# Tuning a nanobody against a Myxococcales coiled-coil protein

The target is a coiled coil domain-containing protein from a Myxococcales bacterium.

Target sequence: MTDLNEKIQEELDELRGLRDDLKVQVHLGKLEAQERFEQAEKSWAHVEGKLKVLANESRESAESVGEALKLTLSEIRDAYRNLRELL

Starting nanobody, numbered sequentially along its chain: QVQLQESGGGLVQAGGSLRLSCAVSGSILSYGVNDWYRQAPGKQRELVASLNHSGRTVYADSVKGRFTITRDNAKNTVYLQMNSLKPEDTAVYYCHADIPINPRFFIYQDYWGQGTQVTVSS

Backbone model:
Amino acid sequence: MTDLNEKIQEELDELRGLRDDLKVQVHLGKLEAQERFEQAEKSWAHVEGKLKVLANESRESAESVGEALKLTLSEIRDAYRNLRELL
Amino acid sequence: QVQLQESGGGLVQAGGSLRLSCAVSGSILSYGVNDWYRQAPGKQRELVASLNHSGRTVYADSVKGRFTITRDNAKNTVYLQMNSLKPEDTAVYYCHADIPINPRFFIYQDYWGQGTQVTVSS
Repeated sequence: MTDLNEKIQEELDELRGLRDDLKVQVHLGKLEAQERFEQAEKSWAHVEGKLKVLANESRESAESVGEALKLTLSEIRDAYRNLRELL
Repeated sequence: QVQLQESGGGLVQAGGSLRLSCAVSGSILSYGVNDWYRQAPGKQRELVASLNHSGRTVYADSVKGRFTITRDNAKNTVYLQMNSLKPEDTAVYYCHADIPINPRFFIYQDYWGQGTQVTVSS
């Protein structure tokens, strides 16, 4: 649990940094890049919901929600990688 | 509640310099993006400069090499140094922040200042 939370927090910090970098770059990008960035922003709402569950739920719920969270973070990471290629 | 307050605008001759300041209250500058925009009469608002927490910047082509955006976290303030000013730089300049409300949760919100007038005379 402690190692899992630490790994998730590290990935969140990394993705937050990537988000901030891409936000700066899409100001100068084509409309397509701006649209892809906005789509990834919607996925962050799902991350937030799962983080709230992890903060308040039992250990059994936390395991399944933790796996779903990893998938959502992977999707966001892929979206950012693809967006960075367009820029 | 987060508030952004611009200062440092005014009248300056072409070739001169001004330094705009944007004081942020109600939040500590951390993650996020800080920007300067400008709007000249009859024109759409345009991005001038953007800066993130790690120091990455972008500038509009029209201001590259003349303007510099910086941030002073200790003073919770964002700056725009404007050198070699031209009459075309005449506009209302707006400070903008796209920053997280709560660093534990991933909610970003946009905040705008009221604007400060910069007038460059020939």

Every structure and outcome here reflects how a prediction model sees the interface, and none comes from a laboratory measurement.

## CDR2 and CDR3

What does S54→R / F106→Y do to the starting nanobody? Its S54, in CDR2, only grazes the target's D21, while F106, in CDR3, rests against the target's R16, R19 and W44. Predicted binding is weaker, so the starting design stays the parent. The variant has no dependable placement on the target, and the loss cannot be assigned to either mutation.

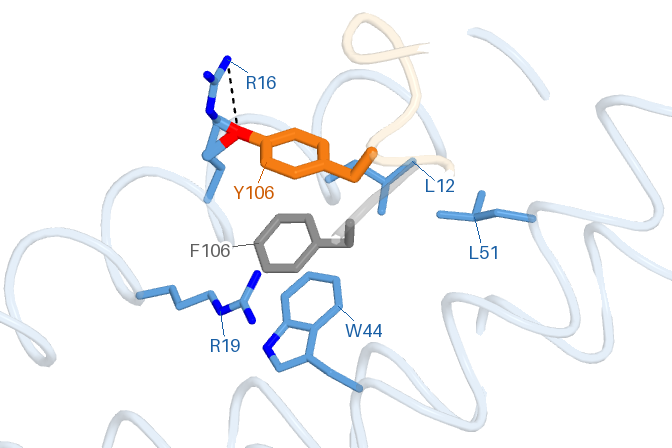
F106→Y near the target's R16, R19 and W44, with the old side chain gray, the new one orange and target residues blue. Each close-up shows one of several predicted models, with close polar atoms joined by dashes; the description keeps to bonds found in a majority of the models.

What about N52→S / F106→Y? The nanobody's N52, in CDR2, lies against the target's D20 and hydrogen-bonds to D21. Predicted binding is much stronger, and this variant becomes the parent. S52 touches both aspartates and keeps the bond to D21, while Y106 lies against the target's L12 and R16. The nanobody's S54 gains a hydrogen bond to D21, although its R56 loses a salt bridge there. The smaller serine may let CDR2 settle better, but this trial cannot divide the credit.

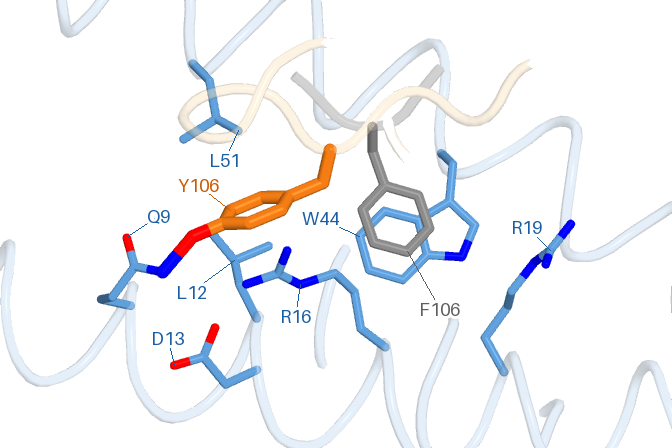
F106→Y among the target's L12, D13, R16, R19 and W44.

## Around the target's R16, R19 and D20

How does G32→D fare in CDR1? The parent's glycine hydrogen-bonds through its backbone to the target's D20. The mutation is predicted to be severely damaging. The nanobody binds in a different orientation in the model, and D32 has no consistent partner. A new carboxylate beside D20 probably brings both crowding and charge repulsion.

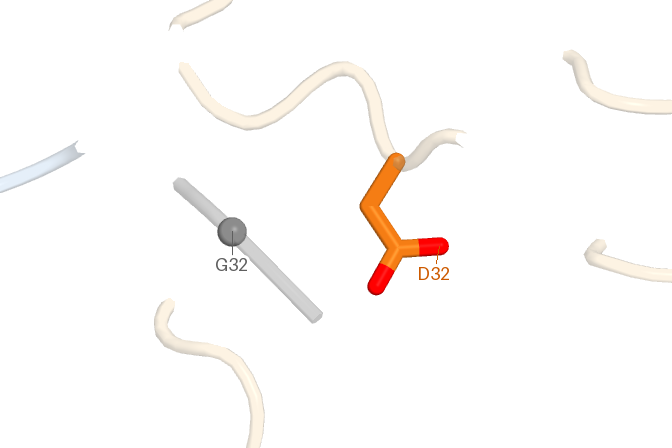
G32→D with the parent laid onto the variant's pose, and no target residue near enough to draw.

What happens with I107→L / Y108→V in CDR3? I107 leans on the target's E48, and Y108 lies along R19 while hydrogen-bonding to D20. The calculation strongly disfavors the pair and finds no reliable binding mode. Valine has neither tyrosine's reach nor its hydroxyl, a plausible cause, though leucine's different branching may also matter.

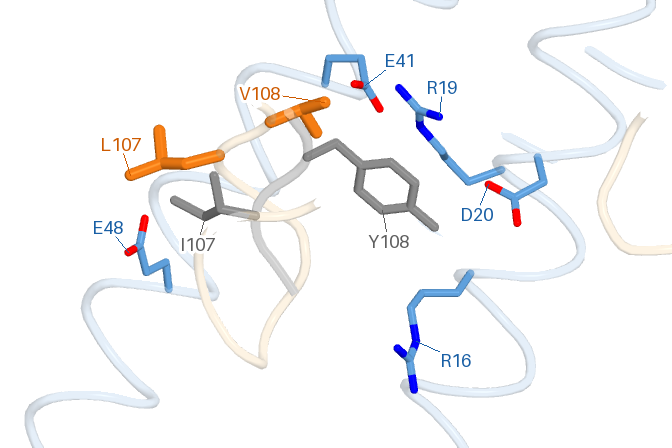
I107→L / Y108→V laid onto the parent's pose, beside the target's R19, D20 and E48.

And Y31→I / Y108→H? Besides Y108, this replaces a CDR1 tyrosine that contacts the target's D13 and R16. Predicted binding is far weaker, with no trustworthy complex to inspect. Both new side chains are shorter, so the nanobody may lose its hold on the two target arginines at once.

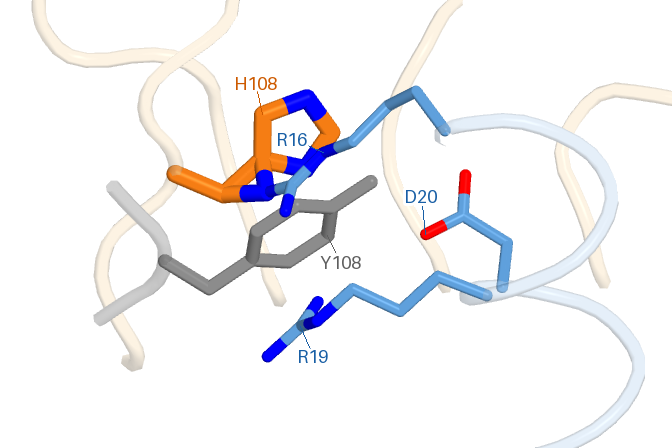
Y108→H near the target's R16, R19 and D20.

## Beside the target's V24 and H27

What comes of D35→W / S50→T? The nanobody's D35 and S50 both hydrogen-bond to the target's H27, and S50 also touches V24. The pair is predicted to weaken binding greatly, and the model cannot settle on an arrangement. Tryptophan may be too bulky for a spot served by two small polar groups, and threonine's extra methyl could add to the squeeze.

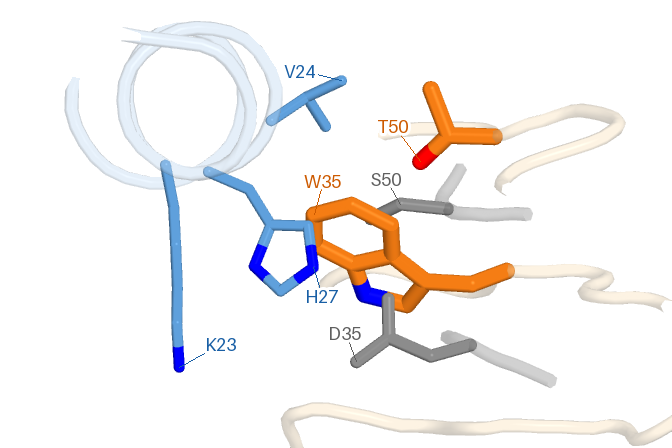
D35→W / S50→T beside the target's K23, V24 and H27.

How does D35→I / L51→Y compare with the parent? D35 supplies its bond to H27, whereas the nanobody's L51 merely brushes the target's V24. This variant is heavily disfavored by the calculation, and its position is uncertain. Isoleucine cannot hydrogen-bond through its side chain, which may explain the loss, but the larger residue at 51 could also disturb CDR2.

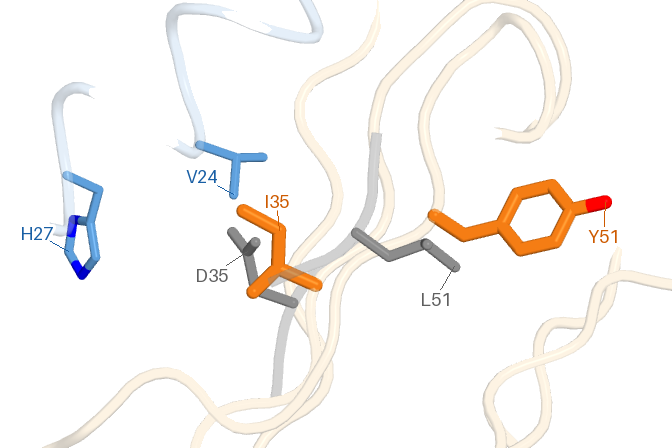
D35→I / L51→Y with the target's V24 and H27.

## Along the target's charged helix face

What does Y31→R / Y108→D do? These are again the tyrosines that meet the target's D13 and R16, and its R19 and D20. Predicted binding falls sharply, and no convincing complex forms. Each new charge has an opposite charge nearby, but also a like one: R31 would face R16, and D108 would face D20. Such a mixed surface may suit neutral rings better.

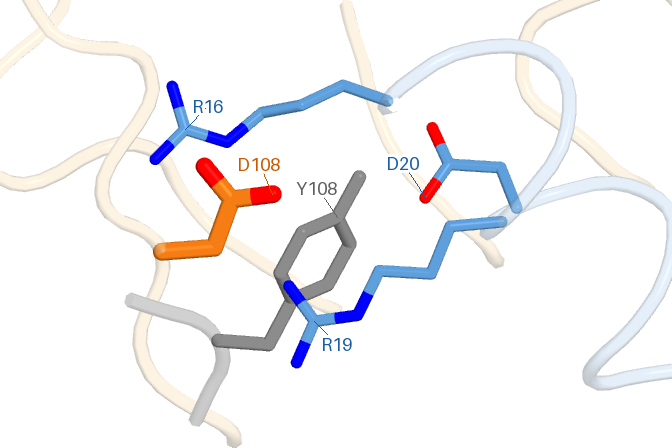
Y108→D near the target's R16, R19 and D20.

What is the effect of D98→Y? In the parent, this CDR3 aspartate forms a salt bridge with the target's R19. The mutation is predicted to be very damaging, leaving the nanobody without a well-defined position. As a lone change, it points to a need for a compact acidic group here, though lost charge and added bulk cannot be separated.

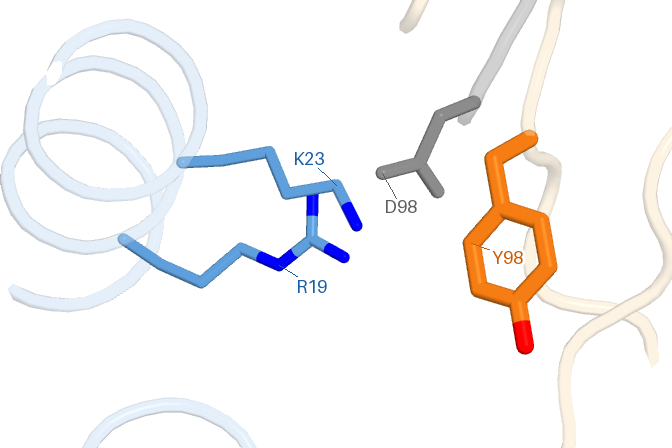
D98→Y laid onto the parent's pose, beside the target's R19 and K23.

How does S52→R / Y108→W turn out? S52 touches the target's D20 and D21 and bonds to the latter, while Y108 bonds to D20. Predicted binding is much weaker, with no reliable geometry. Arginine complements aspartate in charge but may not fit this close to the helix. Tryptophan, meanwhile, is wider than tyrosine and lacks its hydroxyl.

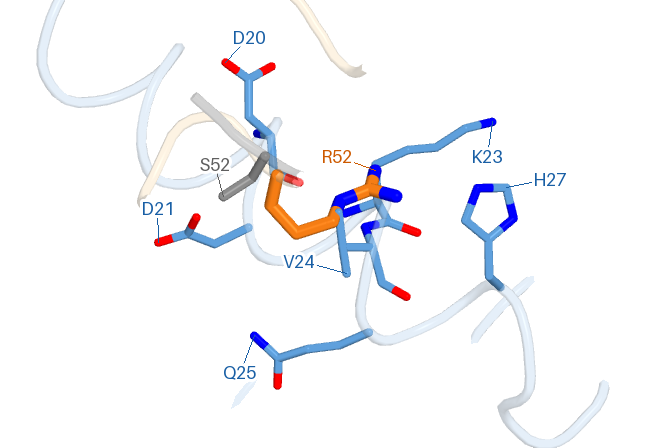
S52→R laid onto the parent's pose, near the target's D20, D21 and V24.

What follows from Y31→I / R56→S? Y31 meets the target's D13 and R16, and CDR2's R56 stretches across its D21, V24 and Q25. The calculation disfavors this by a wide margin and cannot place the nanobody with any certainty. Shortening both residues probably gives up useful surface in two loops.

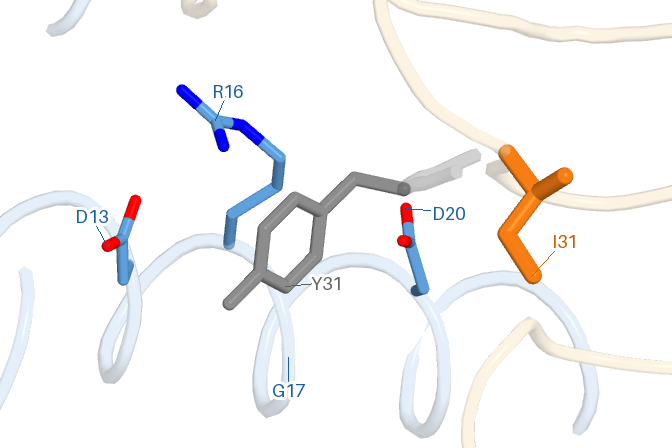
Y31→I with the target's D13, R16, G17 and D20.

What about D35→Q / Y108→F? The old side chains hydrogen-bond to the target's H27 and D20, respectively. The pair is predicted to weaken binding severely, and the binding mode is unresolved. Phenylalanine keeps the ring but drops the hydroxyl, and glutamine is longer than aspartate and uncharged, so both bonds may be compromised.

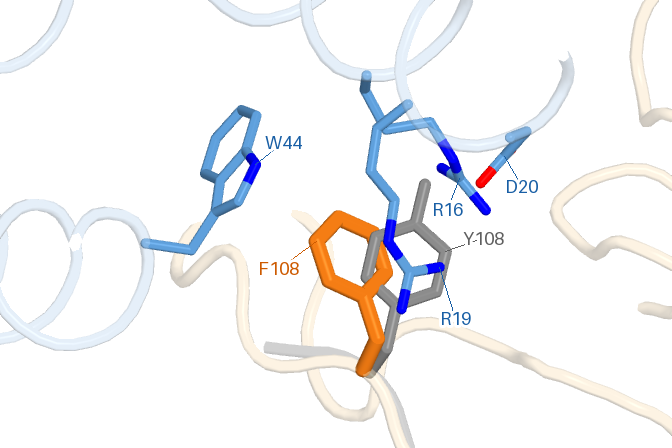
Y108→F among the target's R16, R19, D20 and W44.

How does the nanobody respond to D35→H / S50→L? This replaces both of its hydrogen-bond partners for the target's H27. Predicted binding is far weaker, again without a credible complex. Leucine has no hydroxyl, and both newcomers are larger. Every replacement for D35 has fared badly, though always alongside a second mutation.

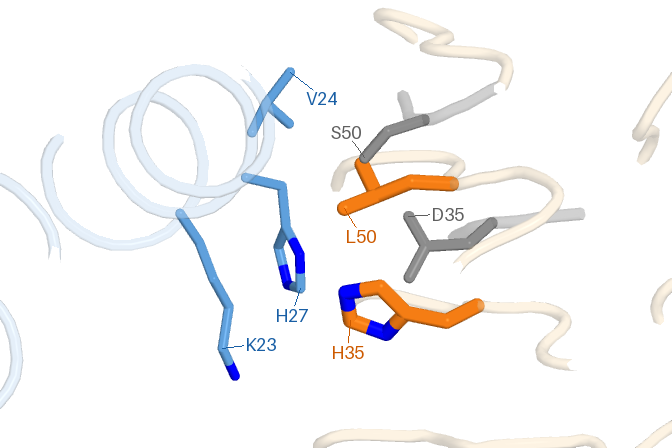
S50→L / D35→H beside the target's K23, V24 and H27.

What does Y108→H do on its own? The tyrosine contacts the target's R19 and bonds to D20. Predicted binding is weaker. H108 still lies against R19 but loses the D20 bond, and the nanobody's R56 slips off the target's V24. Histidine is probably too short to serve both partners. The loss is milder than with Y31→I / Y108→H, suggesting that Y31→I carries a cost of its own.

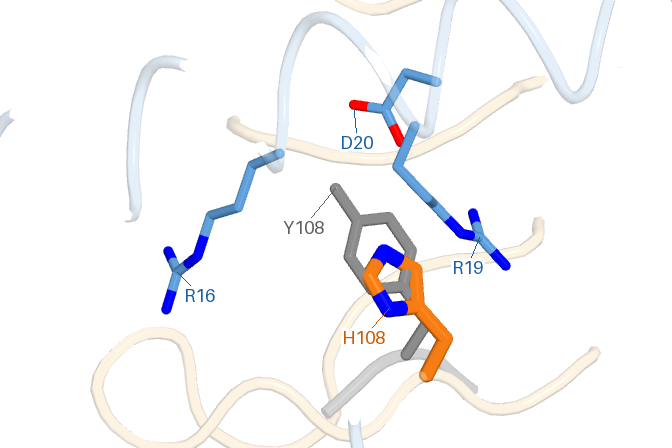
Y108→H alone, with the target's R16, R19 and D20.

And Y31→D / Y106→R? Both tyrosines touch the target's R16, with Y31 also reaching D13 and Y106 reaching L12. The pair is predicted to be highly damaging, and no dependable placement emerges. R106 would put a positive charge by R16, and D31 a negative one by D13, so repulsion may compound the loss of two rings.

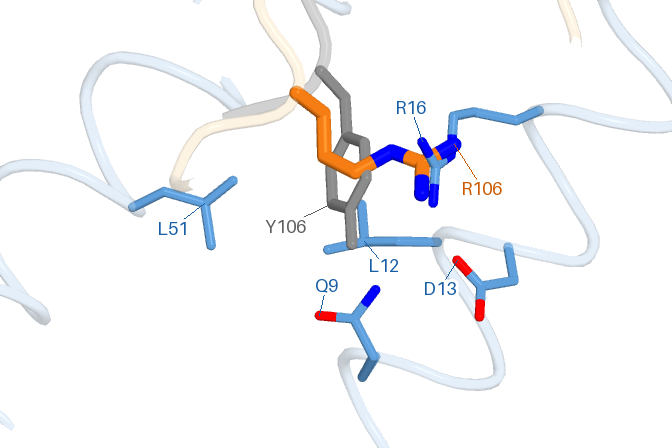
Y106→R laid onto the parent's pose, near the target's L12, D13 and R16.

## CDR3 and the target's E48

What happens with F105→T? The parent's F105 rests on the target's E48, L51, K52 and A55. Predicted binding is stronger, and the mutation is carried into a new parent. T105 hydrogen-bonds to the target's E48, as does the backbone of the nanobody's Y106. I107 gains contact with the target's A45 and D35 with its H27, while Y31 loses touch with D13. A small polar residue may let the loop sit closer than the bulky ring allows.

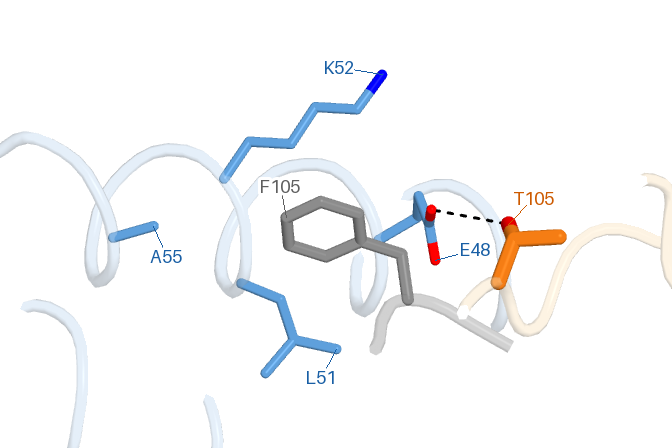
F105→T beside the target's E48, L51, K52 and A55.

## CDR2 and the target's D20 and D21

What does S52→N, restoring the starting residue, do now? The serine touches the target's D20 and D21 and bonds to D21. The reversal is predicted to weaken binding greatly. Yet N52 keeps that bond, adds one to D20's backbone and touches the target's V24. The nanobody's H53 also meets D20 and its R56 regains the D21 salt bridge, while S50 loses its bond to H27. These contacts do not readily explain so large a drop, but the trial isolates a preference for serine.

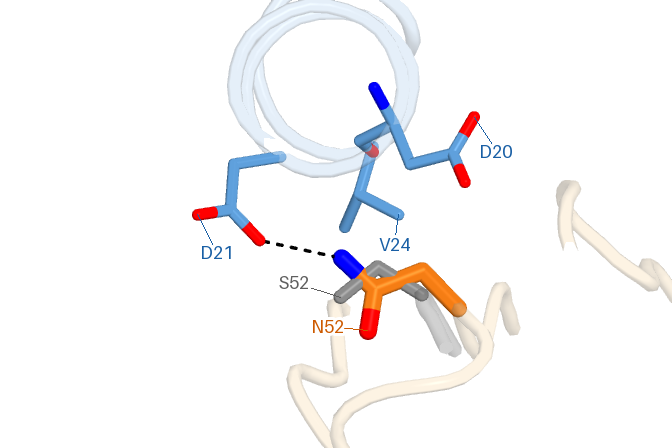
S52→N with the target's D20, D21 and V24.

How does H53→S fare next door? The histidine makes only glancing contact with the target's D20. The mutation is predicted to be tolerated, with binding about the same, and the parent keeps H53. S53 touches D20 and hydrogen-bonds to it. That may bring little net gain because it replaces bonds to water.

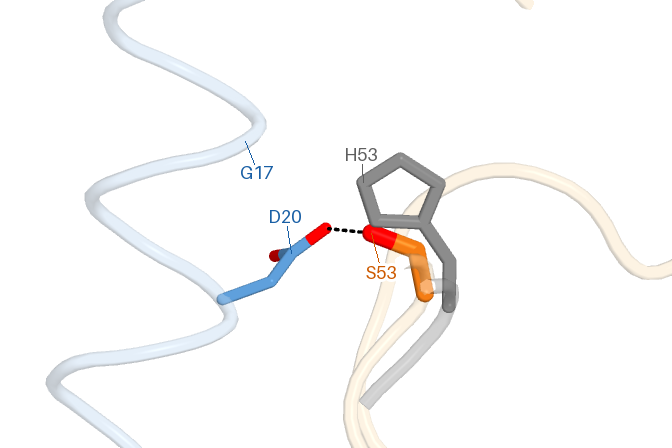
H53→S near the target's G17 and D20.

What comes of L51→R / S54→R? L51 only skims the target's V24, and S54 hydrogen-bonds to its D21. The pair is predicted to be advantageous and is kept. R54 forms a salt bridge with D21, lies against the target's G17 and bonds to that glycine's backbone, while the nanobody's H53 closes in on D20. R51 remains marginal to the interface, making R54 the likelier contributor, though neither is tested alone. S54→R also appears in the disfavored first trial, so any benefit may depend on surroundings such as S52.

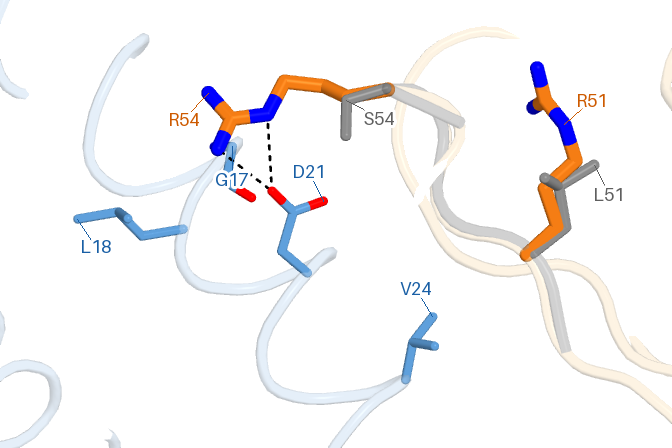
S54→R / L51→R with the target's G17, L18, D21 and V24.

## The whole interface

This variant is the best overall, carrying L51→R / N52→S / S54→R / F105→T / F106→Y. Its interface is modelled with confidence, and predicted binding is much stronger than at the start.

Final nanobody: QVQLQESGGGLVQAGGSLRLSCAVSGSILSYGVNDWYRQAPGKQRELVASRSHRGRTVYADSVKGRFTITRDNAKNTVYLQMNSLKPEDTAVYYCHADIPINPRTYIYQDYWGQGTQVTVSS

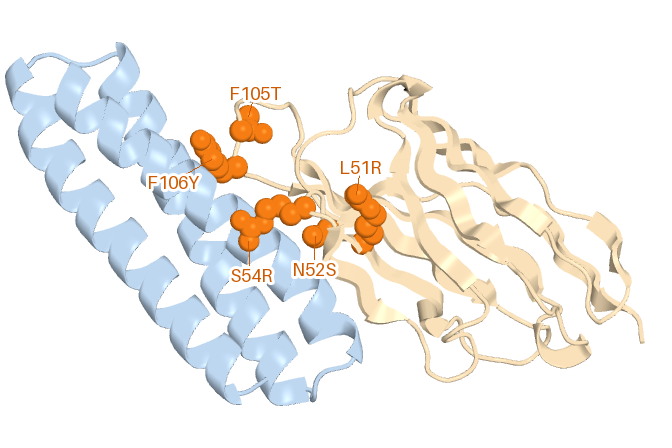
The final complex, with the target pale blue, the nanobody pale orange and side chains that differ from the start as orange spheres.

Along the target's R16, R19 and D20, the predictions favor a nanobody with G32 for a close backbone bond, D98 for a salt bridge, and Y108 for a ring with a hydrogen-bonding tip. Tyrosines at 31 and 106 flank R16, although the evidence for them comes from paired mutations.

Around the target's D21, they favor a small serine at 52 and, with it, the R51 and R54 pair, while R56 spans D21 to Q25. Position 53 accepts histidine or serine. The target's H27 appears best served by the short, polar D35 and S50, with the nanobody's V33, L47 and V58 supplying nonpolar contacts from V24 to L28.

Near the target's E48, threonine is favored over phenylalanine at 105. In the final model it bonds to the target's R16 through its backbone, while Y106 and I107 contact E48, so its small size may matter more than any one bond.

The predictions argue against aspartate at 32, tyrosine at 98, larger residues at 35, 50 and 52, and replacing the interface tyrosines, especially with charged residues that would face a like charge on the target.